Designing a minibinder against a plant pentatricopeptide repeat protein

A single tyrosine was the only aromatic residue in the site we will look at, a mostly helical surface where leucines, isoleucines and methionines lay among polar and charged side chains. The target was a pentatricopeptide repeat-containing protein from flowering plants (Mesangiospermae), possibly just one domain of it, and the binder had 91 residues. Every structure and binding effect here came from computation rather than experiment.

The target sequence: MILTCKLISNDIKLPLGIALVDMYAKCGQLQKSRMVFDSMTEKDGICWNAMISGYGMNGYAESALEIFRRMEESNVMPNEITFLCLLSADAGLAEEGKYVFARMLSYSLNPNLNHYTCMVDLLGRSGNLQEAKAMVLSMPMSPDNGVWGALLGHCKTYNQVEMRISIATYVINSEPENDGYYILLANLYSSIGRWEEAENVRRAMKERCSTGKKAAWSVL

The starting binder: SAEEERQIAAAIRFAEDVLRDLERETGPLDERAFSRSLRRKVREYEGGDAEVRAAEEEIADILRYAQRAYPDDPRGAAIRLVRLLIELLES

Computed backbone of the complex, before any changes:
């Protein structure tokens, strides 16, 4: 296509170059996205992050890491968004995720809840559920429902009912007014025929929670 | 080649026509209605020459992207990206 030749023969400037990289990546036209990126003579951190994100969202995690290595070689400082894009890449490789997370720490960047959620997802998809649980319990900030949901979801996928009971019990003891986890725990006990424990959990919920939210996020 | 230059010139005219429409219209950008109009308009340019069809596809992508990425001014974003497309075709 003649337009493709025009893309590679022109020095497309920021910020329109960044917009084209992002647009082509979101449209699934990753080759055009890369052609624009390679043609730009000036690239800032936003530009590098856009290309990394483009590869990551299209399932090319190894290419995202290649772009990240080029970013480092170009003396452009990665930021929290850079590492979020890398951890979010659909690679399913726990070792690469651990490398990326350690690299983030080596830049003295503080991971946020989204980074921890990505790590929990990565470890969980790999079946490393004890490692994922350990990470959640050692986080320097309080996990949110996104982090707990990711951990519990992977435990459900691997049919780890006892670990889900353990986690839900921990959350209830830490957040006694959060009725959603009481509902989950009661449903878990019911699913394995432990009816008395299920009823005890429902009773505890009524005694400790000021509102009785139910069902909308009950997971089996 | 002379045929390639003719097709590029037709694609430029098509994109300029679309740009004028974007600039004249006011109010919210209705990308689906505009995309349908693009597909109809392309037939007026030599039965949908390959480069005119390519420009139509690019502009359709621009409209969808502008809606998502620039919710505060999707029309303005689309106008700027179509102008860039014209500049690339003219280069």
């Amino acid at each position: 296509m003649i337009l493709t030749c025009k893309l590679i023969s022109n020095d497309i400037k920021l910020p329109l170059g960044i917009a084209l990289v992002d647009m082509y990546a979101k449209c699934g036209q990753l080759q055009k996205s890369r052609m624009v990126f390679d043609s730009m003579t000036e690239k800032d951190g936003i530009c590098w992050n856009a290309m990394i994100s483009g590869y990551g969202m299209n399932g090319y995690a190894e290419s995202a890491l290649e772009i990240f290595r080029r970013m480092e070689e170009s003396n452009v400082m990665p930021n929290e968004i850079t590492f979020l894009c890398l951890l979010s890449a659909d690679a399913g490789l726990a070792e690469e995720g651990k490398y990326v997370f350690a690299r983030m720490l080596s830049y003295s960047l503080n991971p946020n809840l989204n980074h921890y959620t990505c790590m929990v997802d990565l470890l969980g998809r790999s079946g490393n559920l004890q490692e994922a649980k350990a990470m959640v319990l050692s986080m320097p900030m309080s996990p949110d429902n996104g982090v707990w949901g990711a951990l519990l979801g992977h435990c459900k996928t691997y049919n780890q009912v006892e670990m889900r009971i353990s986690i839900a019990t921990y959350v209830i003891n830490s957040e006694p007014e959060n009725d959603g986890y009481y509902i989950l725990l009661a449903n878990l006990y019911s699913s394995i025929g432990r009816w008395e424990e299920a009823e005890n959990v429902r009773r505890a919920m009524k005694e400790r929670c000021s509102t009785g939210k139910k069902a909308a996020w009950s997971v089996l | 080649s002379a045929e390639e230059e003719r097709q590029i010139a037709a694609a430029i005219r098509f994109a300029e026509d679309v740009l004028r429409d974007l600039e004249r219209e006011t109010g919210p950008l209705d990308e689906r209605a505009f995309s349908r109009s693009l597909r109809r308009k392309v037939r007026e340019y030599e039965g949908g020459d390959a480069e005119v069809r390519a420009a139509e596809e690019e502009i359709a992508d621009i409209l969808r992207y502008a809606q998502r990425a620039y919710p505060d001014d999707p029309r303005g974003a689309a106008i700027r990206l179509v102008r860039l497309l014209i500049e690339l075709l003219e280069s």

At the outset, the binder's first helix met target Ile2. Its third helix ran from the target's N-terminus to the patch around Met23 and that tyrosine, Tyr24, while its fourth lay against target Leu3, Ile12, Leu16 and Leu20. A script chose the substitutions and made each variant from the current lead, initially this design.

1. The L89D variant was set against the starting design, and its predicted binding was far inferior. Binder Leu89, in the fourth helix, had only grazed target Leu3 and Lys6, yet with aspartate the complex could not be modelled reliably. Perhaps the charge was costly beside Leu3, or the leucine supported the binder's own fold. The lead was unchanged.

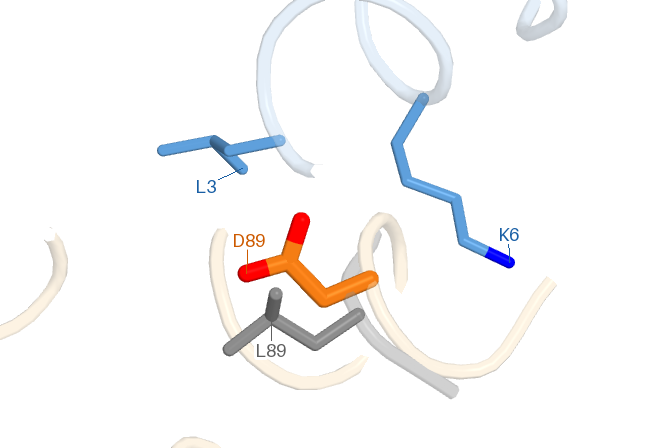
L89D overlaid on the earlier pose near target Leu3 and Lys6, with the old side chain gray, the new one orange and target residues blue. Throughout, dashed lines are the polar contacts of just the one model drawn; the text goes by what most predictions agree on, which may be fewer bonds.

2. D61L was predicted to improve binding. In the binder's third helix, Asp61 had rested against target Cys27 and hydrogen-bonded to Gln29. Leucine gave up that bond, kept Cys27 and reached target Tyr24. Having more carbon to lay against this patch plausibly outweighed the lost bond, and the variant became the current lead.

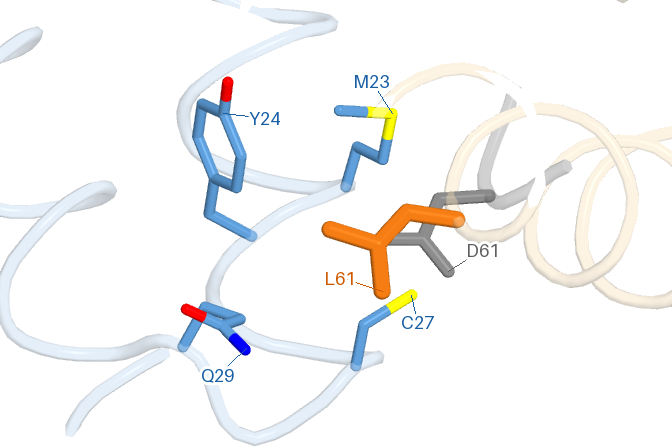
D61L with target Met23, Tyr24, Cys27 and Gln29.

3. With L89S, predicted binding weakened sharply. In the current lead, binder Leu89 sat against target Leu3, whereas serine made no lasting contact. Binder Glu4 and Glu51 also lost interactions with target Ile2. Since serine is neutral, charge alone was unlikely to explain the trouble at this position; the missing nonpolar bulk fitted both results. Leucine stayed.

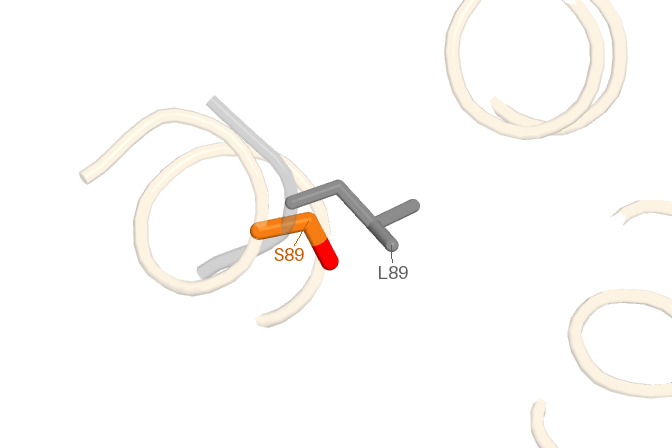
L89S with the old binder overlaid on the new pose and no target residue near enough to draw.

4. Binding was modelled for I8L, which neither helped nor hurt. Both isomers at this position in the binder's first helix touched target Ile2, although binder Glu4 slipped away from that residue in the variant. The spot seemed to accept either branching pattern, and Ile8 was retained.

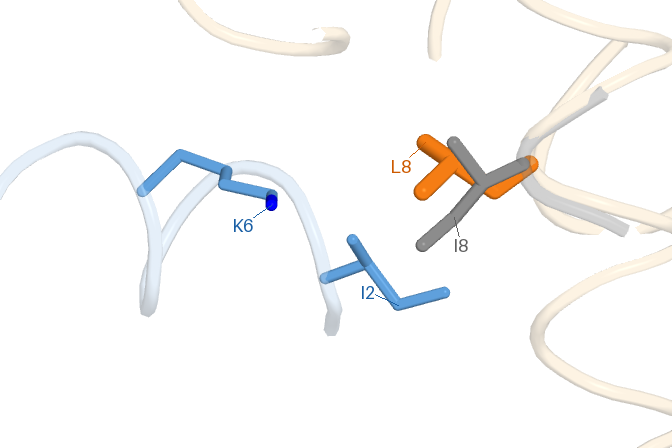
I8L beside target Ile2 and Lys6.

5. Against the current lead, Y65H+L89I lost on predicted binding by a wide margin. Binder Tyr65, in the third helix, had hydrogen-bonded to target Asp22 and lain across Asp22, Met23 and Lys26, while binder Leu89 met target Leu3. The variant gave no trustworthy pose and was dropped. Histidine's shorter reach or isoleucine's different shape could have been responsible, and the pair could not separate them.

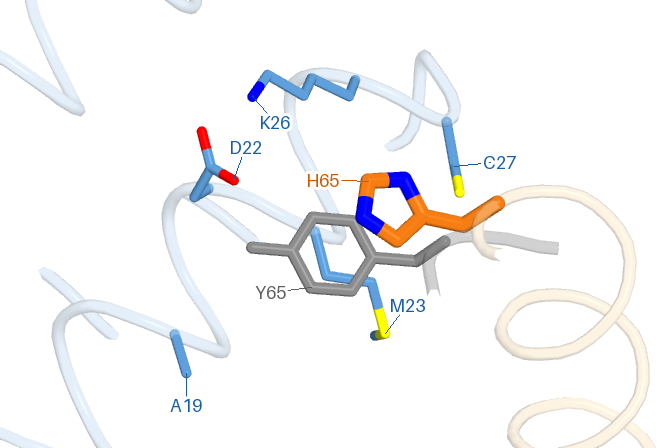
Y65H with target Ala19, Asp22, Met23, Lys26 and Cys27.

6. For the L81F+L88F variant, the predicted affinity declined. In the fourth helix, Phe81 only brushed target Ala19, where leucine had brushed Met23 too. Phe88 kept target Ile12 and exchanged Asn10 for Lys6, Leu7 and Leu16. Binder Glu51 gained target Met1, but binder Leu84, Leu85 and Ser91 lost their links to target Leu20, Leu3 and Asn10, respectively. The added bulk may have unseated the helix, and neither substitution was kept.

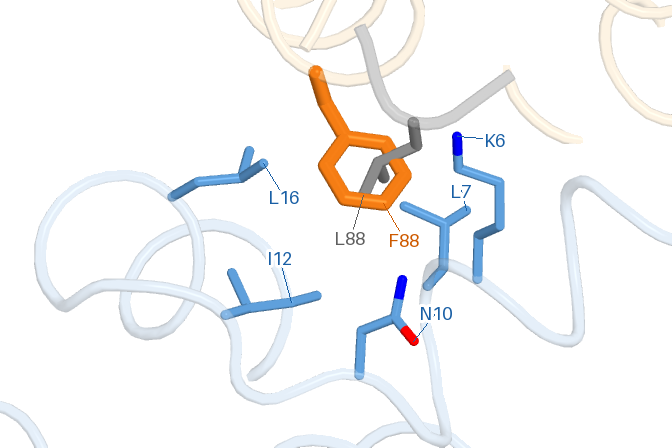
L88F among target Lys6, Leu7, Asn10, Ile12 and Leu16.

7. The E51S+L88I variant was compared with the current lead, and its computed binding was inferior. Glu51, in the binder's third helix, had leaned on target Ile2 and hydrogen-bonded to its backbone; the short serine scarcely reached it. Binder Ile88 met target Lys6 and Leu7 in place of the loop residues Asn10 and Ile12. Either change could have carried the cost, and the pair was set aside.

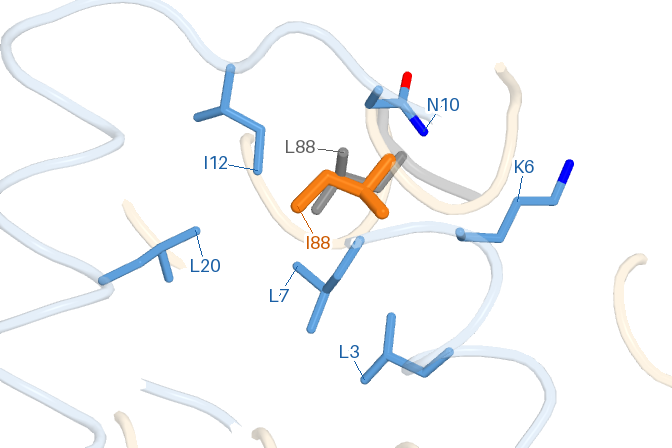
L88I with target Leu3, Lys6, Leu7, Asn10, Ile12 and Leu20.

8. E58V+L81F was predicted to impair binding severely. Glu58, in the binder's third helix, had touched target Leu3 and Tyr24, hydrogen-bonded to Tyr24 and formed a salt bridge with Lys32. Valine could make neither polar interaction and only skimmed the surface. Binder Phe81 settled against target Ala19, and the third helix gained contacts at the target's N-terminus, but binder Leu84 and Ser91 again lost target Leu20 and Asn10. Losing the glutamate was a plausible cause, though L81F shared the suspicion. The lead stood.

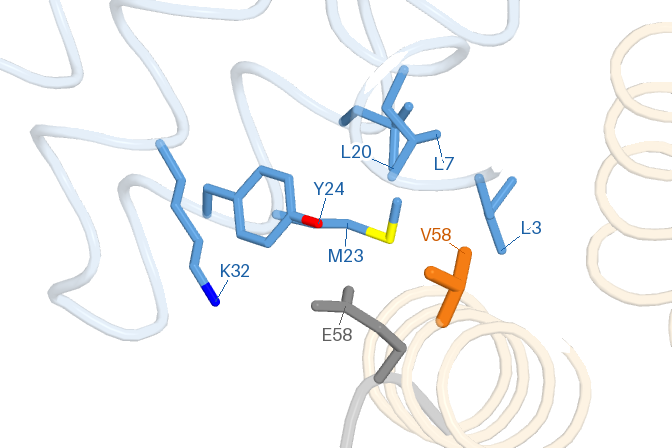
E58V with target Leu3, Leu7, Leu20, Met23, Tyr24 and Lys32.

9. With Y65D, expected binding fell steeply, and no dependable complex emerged. Aspartate removed the binder's ring from target Met23 and Lys26 and put a negative charge where a hydroxyl had partnered target Asp22. Lost surface and charge repulsion could both have contributed. Tyr65 remained.

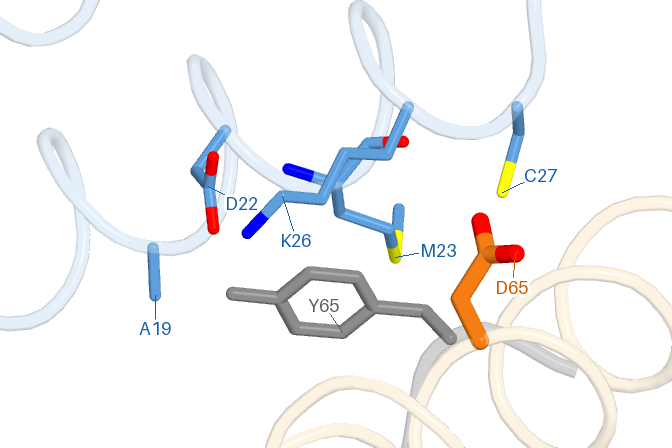
Y65D overlaid on the earlier pose near target Ala19, Asp22, Met23, Lys26 and Cys27.

10. Binding was computed for E4F+A54E, which helped. Binder Glu4 had touched target Ile2, while the new Phe4 found no consistent partner. In the third helix, Ala54 had been just within reach of target Leu3, and the longer Glu54 lay against Met1. Binder Leu84 also picked up target Ile12. A carboxylate may have suited the target's N-terminus, but neither substitution was tested alone. Both entered the current lead.

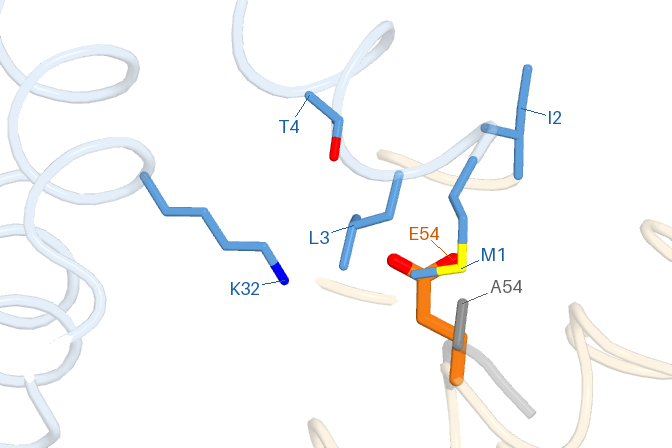
A54E with target Met1, Ile2, Leu3, Thr4 and Lys32.

11. Against the current lead, E54W lost on modelled binding. Tryptophan traded the glutamate's contact with target Met1 for Ile2 and Leu3. Binder Tyr65 gained target Lys26, but binder Leu84 left target Ile12 and Leu20, and binder Leu85 left Leu3. The large ring may have shifted the fourth helix while offering no carboxylate to the target's N-terminus. Glu54 was kept.

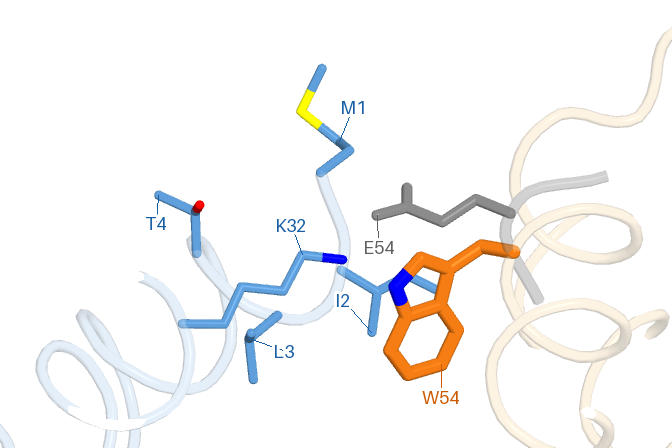
E54W with target Met1, Ile2, Leu3, Thr4 and Lys32.

12. For the L61A variant, the predicted affinity dropped heavily. Binder Leu61 by now spanned target Met23, Tyr24 and Cys27, and with alanine the model could not place the binder with any certainty. A methyl group was presumably too short to cover that patch, so the substitution was discarded.

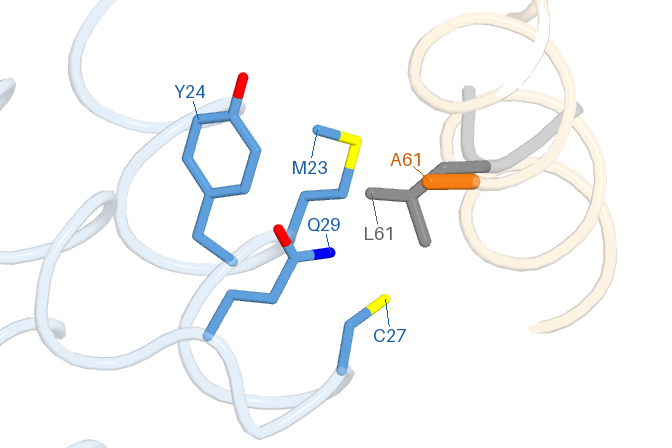
L61A facing target Met23, Tyr24, Cys27 and Gln29.

13. The Y65L variant was set against the current lead, and its modelled binding was much inferior, with no reliable pose. Binder Tyr65 had covered target Ala19, Asp22 and Met23 and hydrogen-bonded to Asp22. Leucine kept the nonpolar character but lacked the reach, the flat ring and the hydroxyl, suggesting that hydrophobicity alone was insufficient. The tyrosine stayed.

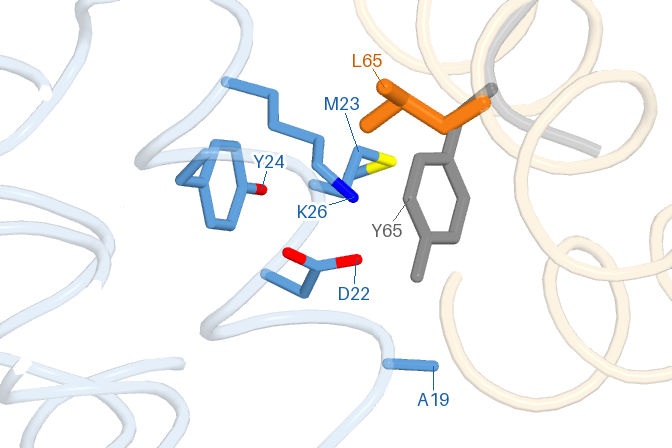
Y65L overlaid on the earlier pose near target Ala19, Asp22, Met23, Tyr24 and Lys26.

14. Y65L+L88M was predicted to do great harm to binding. Besides removing the tyrosine's bond to target Asp22, it put a flexible methionine where binder Leu88 had met target Leu3, Asn10 and Ile12. Again the pose was unresolved. Y65L had done as much by itself, so we learned only that methionine did not rescue it. Neither was adopted.

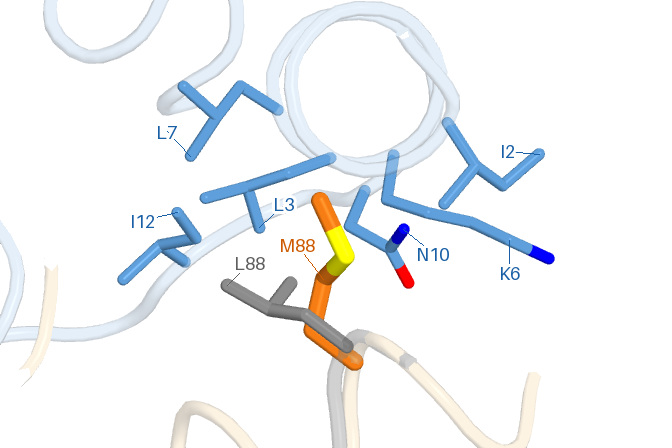
L88M overlaid on the earlier pose near target Ile2, Leu3, Lys6, Leu7, Asn10 and Ile12.

15. With L88H, predicted binding improved. Histidine kept target Asn10 and Ile12, exchanged Leu3 for Leu7 and Leu16, and hydrogen-bonded to the backbone of Leu7. Elsewhere, binder Phe4 and Ile8 reached target Lys6, and binder Glu54 bonded to the backbone of target Ile2. Binder Glu51, Glu58 and Leu84 let go of target Ile2, Leu3 and Ile12, respectively. A ring that could both fill space and donate a hydrogen bond apparently suited the spot where the target's helix gave way to a loop. This became the current lead.

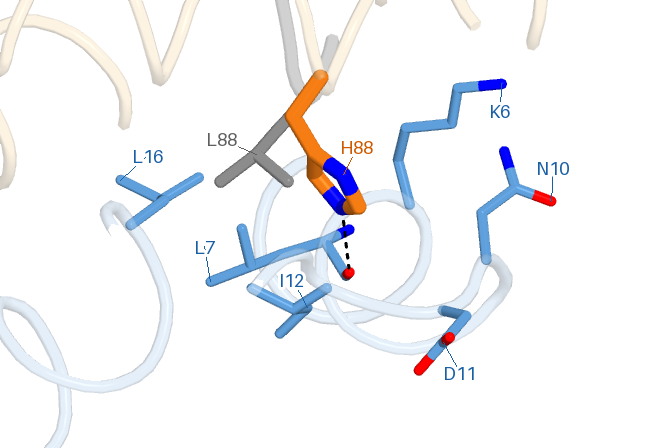
L88H, with the old binder overlaid on the new pose, among target Lys6, Leu7, Asn10, Asp11, Ile12 and Leu16.

16. Binding was modelled for L61E, which made no appreciable difference. Glutamate kept target Met23 and Cys27 but lost Tyr24, while binder Glu58 regained target Leu3. Its methylene groups probably covered enough of the patch, suggesting that carbon surface mattered more here than charge. Leu61 was retained.

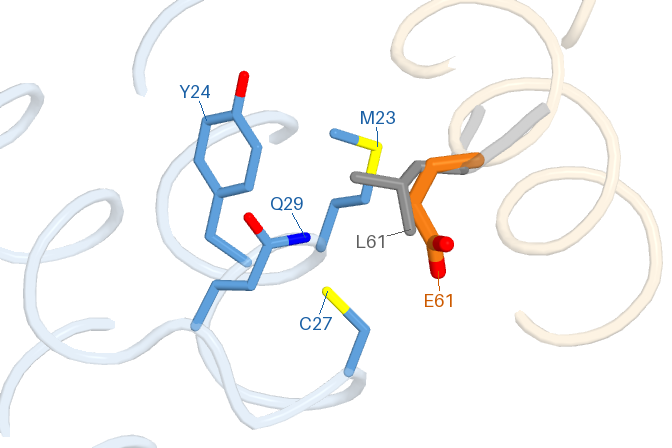
L61E with target Met23, Tyr24, Cys27 and Gln29.

The best design overall was the one from variant 15, carrying E4F+A54E+D61L+L88H. It was predicted to bind far better than the start, and its interface was modelled with confidence.

The final binder: SAEFERQIAAAIRFAEDVLRDLERETGPLDERAFSRSLRRKVREYEGGDAEVREAEEEIALILRYAQRAYPDDPRGAAIRLVRLLIEHLES

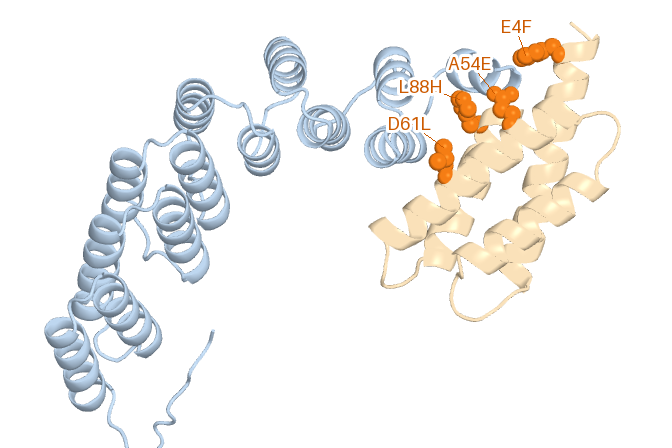
The whole final complex, with the target pale blue, the binder pale orange and side chains that differ from the start shown as orange spheres.

So what did this target want? Along the binder's third helix, the predictions favored tyrosine at 65, bonding to target Asp22 and covering Met23, and a side chain at 61 with enough carbon to meet Met23 and Cys27, whether leucine or glutamate. They also favored glutamate at 58, paired with target Tyr24 and Lys32, though it was only replaced in a double variant. Glutamate suited 54, where in the final model it hydrogen-bonded to the target backbone from Met1 to Thr4 and to the Thr4 side chain.

On the fourth helix, the predictions favored histidine at 88, bonded to the backbone of target Leu7, and leucine at 89 beside target Leu3 and Lys6. The first helix met target Ile2 and Lys6 through Phe4, whose own contribution was never isolated, and position 8, which accepted isoleucine or leucine when tested.

The models argued against aspartate or leucine at binder position 65, alanine at 61, aspartate or serine at 89 and tryptophan at 54, and cast doubt on phenylalanine at 81, seen only in pairs. Overall, they favored nonpolar coverage combined with well-placed hydrogen bonds over bulk for its own sake.